Scientist: The target is the SCP-like protein from Necator americanus.

Its sequence is: MESVCDAGQFMTFTEQERQALVAAHNDLRKEIADGTLEGYHGKLPSAKNMYQLIYGCQMEKKLQAELDKCTGRATLAYRYGQNILTSSSQTLYRLGKEDLIKAVTEMWASPIKHYGLKNVTNYDDDRLYTFANMAYAKTLRFGCAYKQCDMLNPQEVHISCIYDLM

The starting minibinder is: MDPNDVVAKVKGNKELKELFRAAFKGDDKSFVKIAKKLKKKGLLVYLLYILEAIKEKGKEAEDEIFN

Colleague: All the structures and binding changes here are computed by a prediction model, not measured.

Scientist: What happens to binding if we make the change L51A in the binder?

Colleague: Predicted binding gets weaker. L51, on the binder's fourth helix, rests against the target's S89 and L92, and with alanine the model cannot place the binder reliably. A methyl group is probably too short to cover that partly hydrophobic patch.

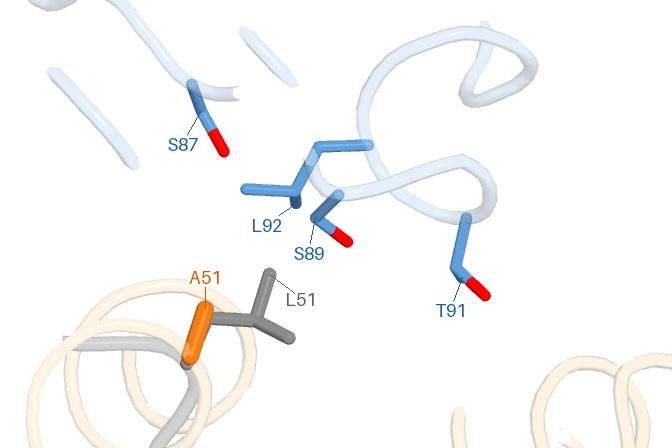
L51A beside target S87, S89, T91 and L92, with the old side chain gray, the new one orange and target residues blue. Each close-up shows one of several predicted models, with close polar atoms joined by dashes; the description keeps to bonds found in a majority of the models.

Scientist: Does E18K make the binder bind the target better?

Colleague: No, it is predicted to bind worse. Position 18, on the second helix, has no consistent contact with the target as either glutamate or lysine, so the contacts don't explain the cost of reversing this charge.

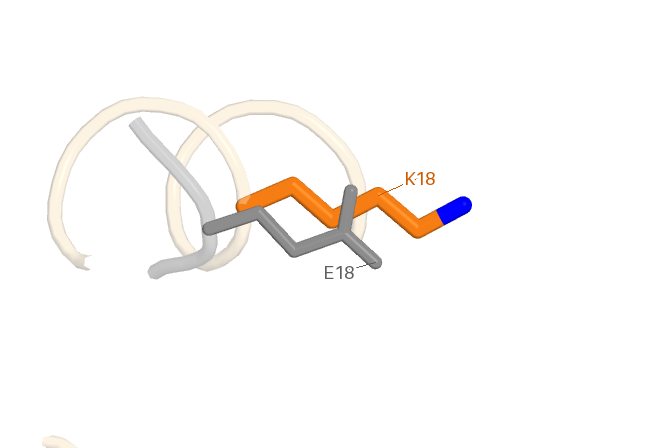
E18K, with no target residue close enough to be drawn.

Scientist: Do L43P and L51A together weaken or strengthen binding?

Colleague: They weaken it greatly in the prediction, and no dependable binding position emerges. L51A again removes the leucine that meets target S89 and L92, while L43 has no regular target contact to lose. The drop is larger than with L51A alone, which suggests that proline adds harm, perhaps by disturbing the fourth helix.

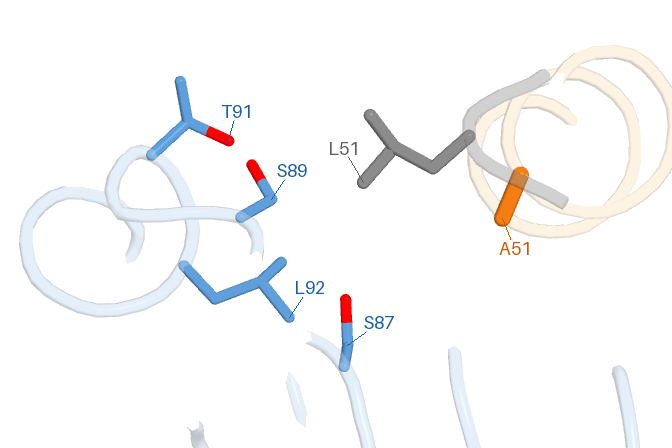
L51A, with the mutant laid onto the earlier design's pose, near target S87, S89, T91 and L92.

Scientist: Is D28I with K55E a gain-of-affinity combination?

Colleague: No, predicted affinity falls sharply, and the binder's placement becomes uncertain. D28, on the third helix, lies against the target's R94, and isoleucine removes a negative charge beside that arginine. K55, on the fourth helix, has no lasting target contact, but its charge is reversed too, so I can't assign the loss to either change.

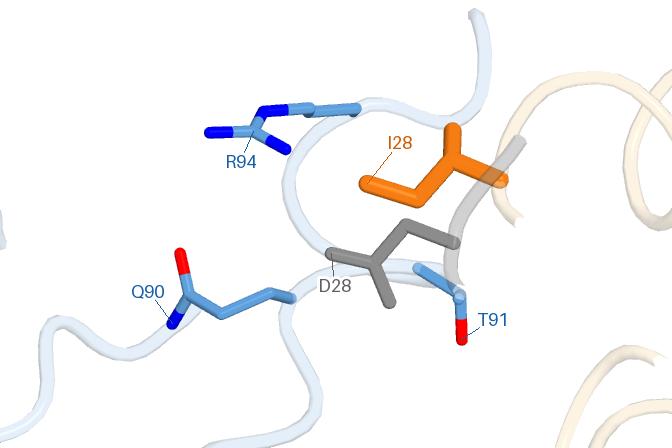
D28I near target Q90, T91 and R94.

Scientist: What if we go with L48M?

Colleague: Modelled binding gets much weaker, with no trustworthy arrangement of the complex. L48 reaches from the fourth helix into a hydrophobic patch formed by target L92, A103, V104 and M107. Methionine is also hydrophobic, but longer, unbranched and more flexible, so this site seems to depend on shape as well as greasiness.

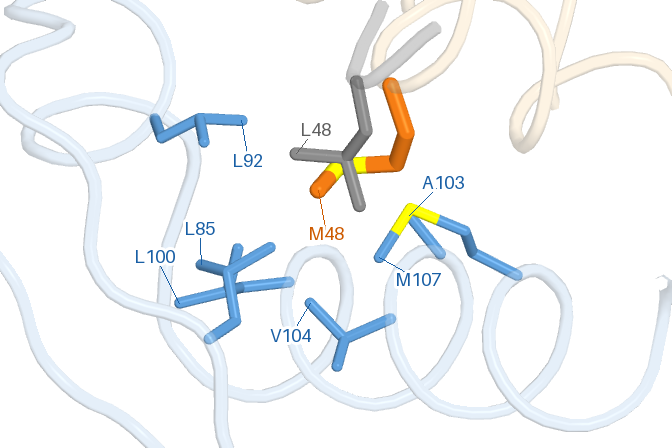
L48M among target L85, L92, L100, A103, V104 and M107.

Scientist: Does E56V improve binding?

Colleague: No, predicted binding stays about the same. Position 56 is on the fourth helix, but neither glutamate nor valine engages the target there. We still have the starting design as the best so far.

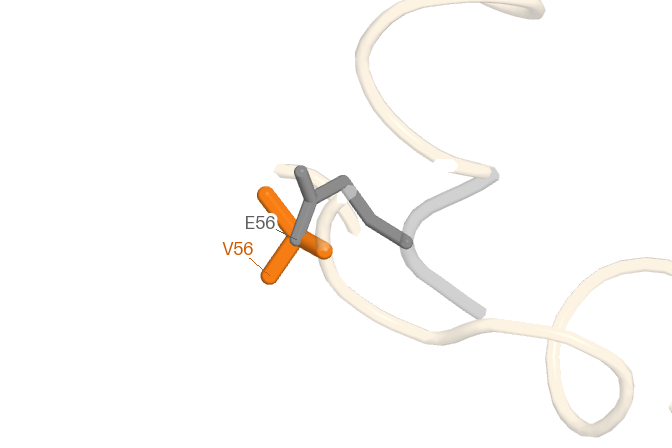
E56V, with no target residue within drawing range.

Scientist: Does V32K weaken or strengthen binding?

Colleague: It strengthens it in the model, making this the best design so far. V32, on the third helix, only grazes target R94, and the lysine has no consistent contact of its own. Elsewhere, binder L19 and F20 now meet target T91 and binder A23 meets Q90, while binder L47 leaves target L95. The benefit may be indirect, through how the binder sits.

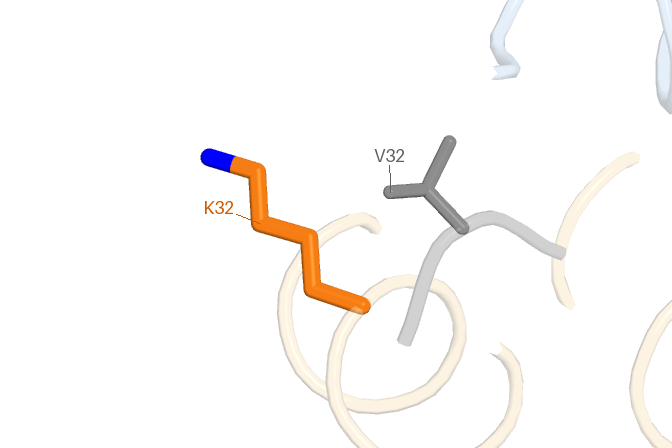
V32K, with the old binder laid onto the new pose and no target residue near enough to draw.

Scientist: With K32 in place, is L43P a gain-of-affinity change?

Colleague: No, it greatly reduces predicted affinity. The leucine has no regular target contact, and proline just brushes target E106. Binder L44 and L48 pick up target A103 and L85 respectively, but binder L19, F20 and A23 lose their hold on T91 and Q90. Proline lacks a backbone NH and restricts the chain's geometry, so it may distort the fourth helix, as suspected when it came with L51A.

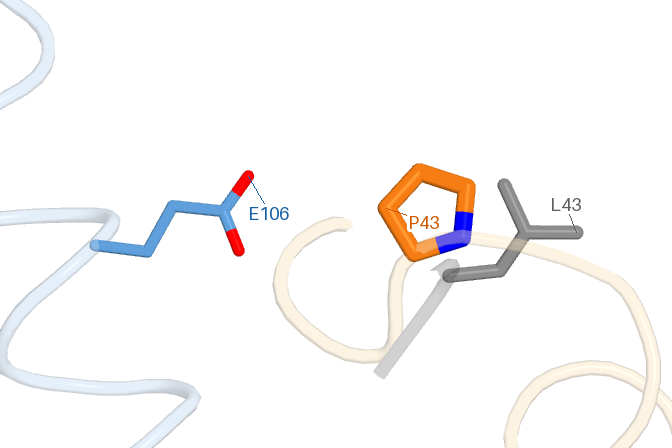
L43P beside target E106.

Scientist: What happens to binding with Y49V?

Colleague: It is predicted to get far weaker. Y49, on the fourth helix, hydrogen-bonds to the target's S110, whereas valine makes no stable contact. The likely reason is that valine has neither the ring's reach nor its hydroxyl.

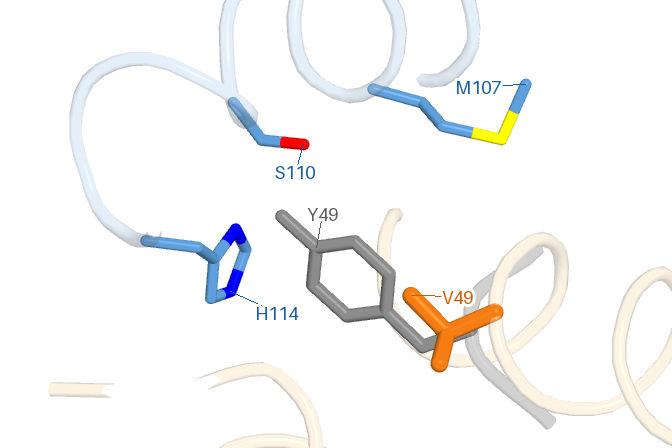
Y49V near target M107, S110 and H114.

Scientist: Does L47V make the binder bind better?

Colleague: Yes, computed binding goes up, and V47 joins K32 in the best design so far. Leucine and valine at this fourth-helix position both lie against target T91 and L92. The smaller side chain may fit more comfortably, but the unchanged partners don't show why it helps.

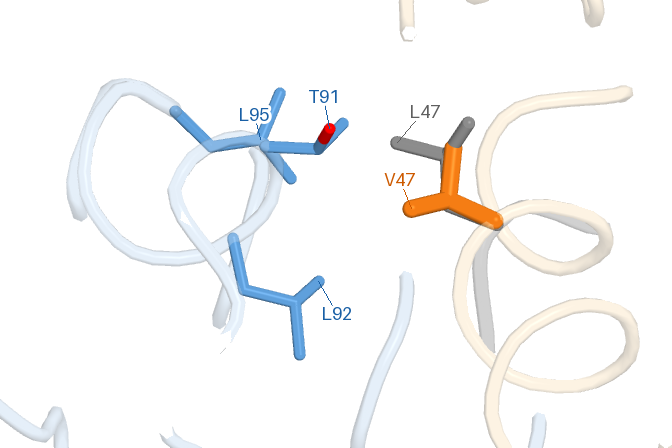
L47V beside target T91, L92 and L95.

Scientist: Does G26A weaken or strengthen binding?

Colleague: It weakens the predicted binding. G26, in a binder loop, has only marginal contact with target R94, and alanine gains a backbone hydrogen bond to it. Binder D2, F24 and V45 also gain contacts, with target H114, T91 and A103 respectively, but binder L19, F20 and A23 all leave T91. Glycine may allow a loop shape that suits the whole interface better, so a new hydrogen bond need not mean a net gain.

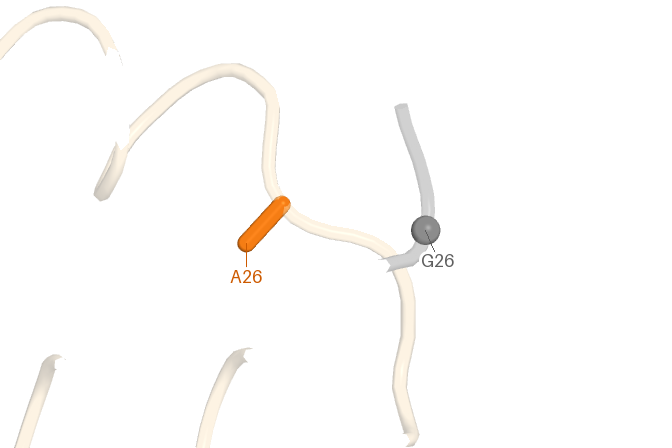
G26A, with the old binder laid onto the new pose and no target residue close enough to show.

Scientist: Is R21K a gain-of-affinity change?

Colleague: No, expected affinity is roughly unchanged. This second-helix position keeps its positive charge, and neither side chain holds on to the target. R21 stays.

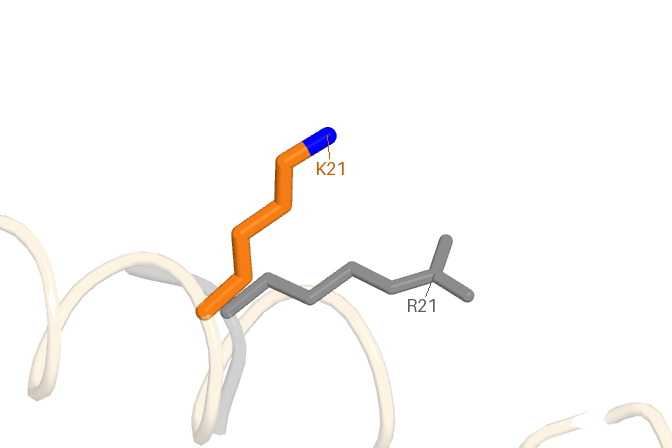
R21K, with no target residue near enough to be drawn.

Scientist: What happens if we go with F20T and V45Y together?

Colleague: Predicted binding improves, and both are carried into the best design so far. On the second helix, threonine gives up F20's contact with target T91. On the fourth, Y45 keeps valine's contacts with target E106 and M107, extends to S110, hydrogen-bonds to H114 and makes a backbone hydrogen bond to E106. Tyrosine plausibly suits this mixed surface by offering both a broad ring and a polar tip.

The binder also shifts. Its D2 gains a backbone hydrogen bond to target Y115, its K32 meets R94 and its K39 meets K102, while its L19, A23 and F31 leave T91. Since the changes come together, neither can take the credit alone.

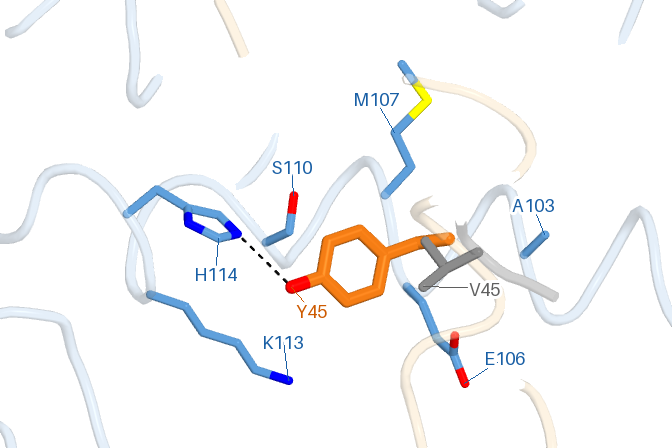
V45Y among target A103, E106, M107, S110, K113 and H114.

Scientist: Do Y46E and Y49I make it bind better?

Colleague: No, it is predicted to bind far worse, and the model loses any clear placement. Both sit on the fourth helix, where Y46 only skims target H114 and Y49 lies against M107 and hydrogen-bonds to S110. Isoleucine, like valine earlier, cannot supply that side-chain bond, but the charge introduced at 46 could contribute too.

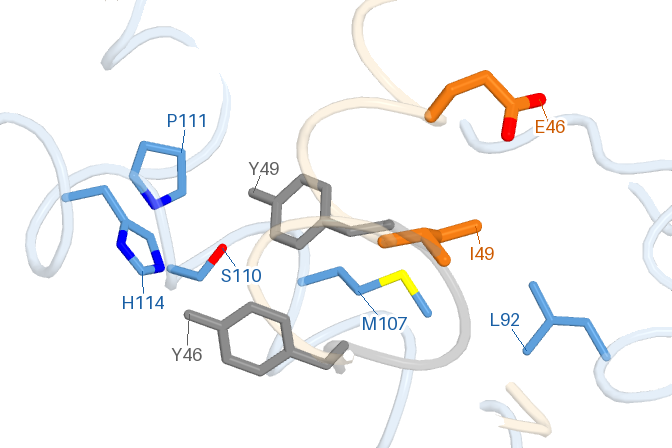
Y49I and Y46E near target L92, M107, S110, P111 and H114.

Scientist: Do A22I and D28N weaken or strengthen binding?

Colleague: They weaken it in the prediction. A22, on the second helix, lightly touches target R94, and isoleucine loses even that. D28 now forms a salt bridge with R94, which neutral asparagine reduces to a glancing contact. Binder F31 gains target T91 and L95, and Y45 gains A103, but binder K32 leaves R94, L44 leaves K102, and Y45 loses its backbone bond to E106. Losing the charge pair is a plausible cause, consistent with the D28I mutant, though neither mutant isolates position 28.

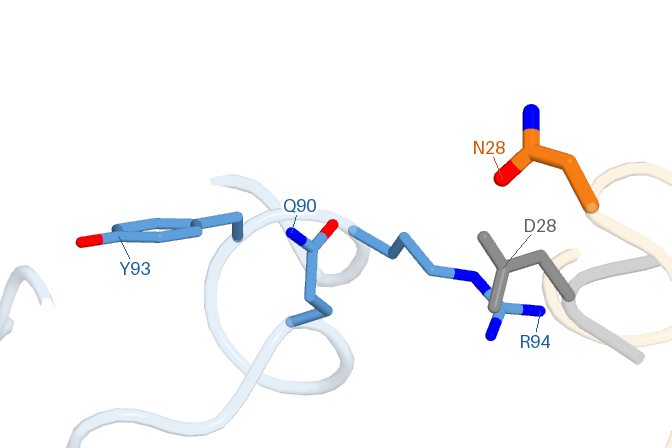
D28N near target Q90, Y93 and R94.

Scientist: Is Y46S a gain-of-affinity change?

Colleague: No, modelled affinity drops steeply, and the binder has no reliable placement. Y46's faint contact with target H114 hardly explains so large a loss. The ring may support the binder's fold or its neighbors at the interface, which would also fit the mutant containing Y46E.

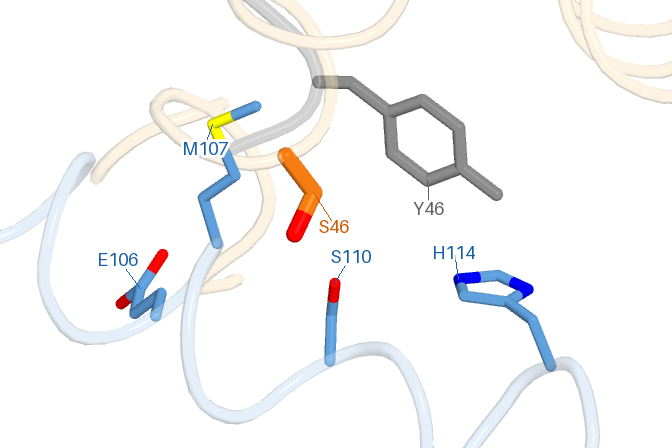
Y46S, with the mutant laid onto the earlier design's pose, near target E106, M107, S110 and H114.

Scientist: Which design comes out best overall?

Colleague: The one carrying F20T, V32K, V45Y and L47V. Its predicted binding is far better than the starting design's, and the model is confident of its interface.

Its sequence is: MDPNDVVAKVKGNKELKELTRAAFKGDDKSFKKIAKKLKKKGLLYYVLYILEAIKEKGKEAEDEIFN

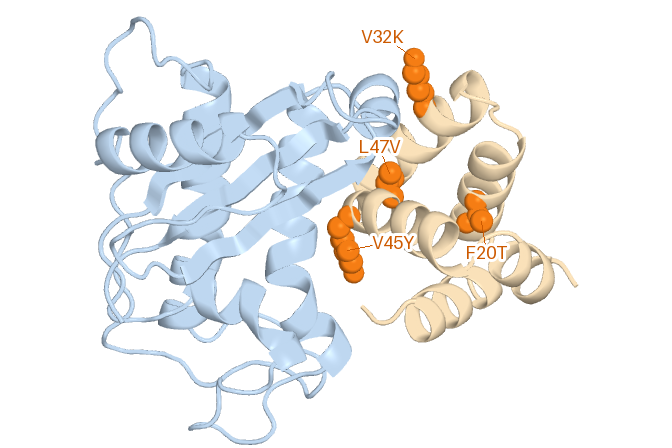
The whole final complex, with the target pale blue, the binder pale orange and side chains that differ from the start as orange spheres.

Scientist: So what does this target want from a binder?

Colleague: The predictions favor a hydrophobic fourth helix laid against the target's helical surface. At its center, leucine at 48 fits target A103, V104 and M107. Around it, binder L44 meets target D99, K102 and A103, a compact valine at 47 meets L95, and leucine at 51 meets T91. Tyrosines at 45 and 49 cover target M107 and hydrogen-bond to H114 and S110 respectively.

At the edges, the modelled interface pairs opposite charges: binder D28 with target R94, and binder K39 with target D99. Binder F31 and K32 also rest against R94, while the binder's M1 meets target H114 and its D2 and D5 hydrogen-bond to Y115.

The predictions argue against proline at 43, methionine at 48, alanine at 51, short aliphatic side chains at 49, and probably removing the charge at 28. They also favor keeping E18, G26 and Y46, a reminder that residues with little or no target contact can still matter.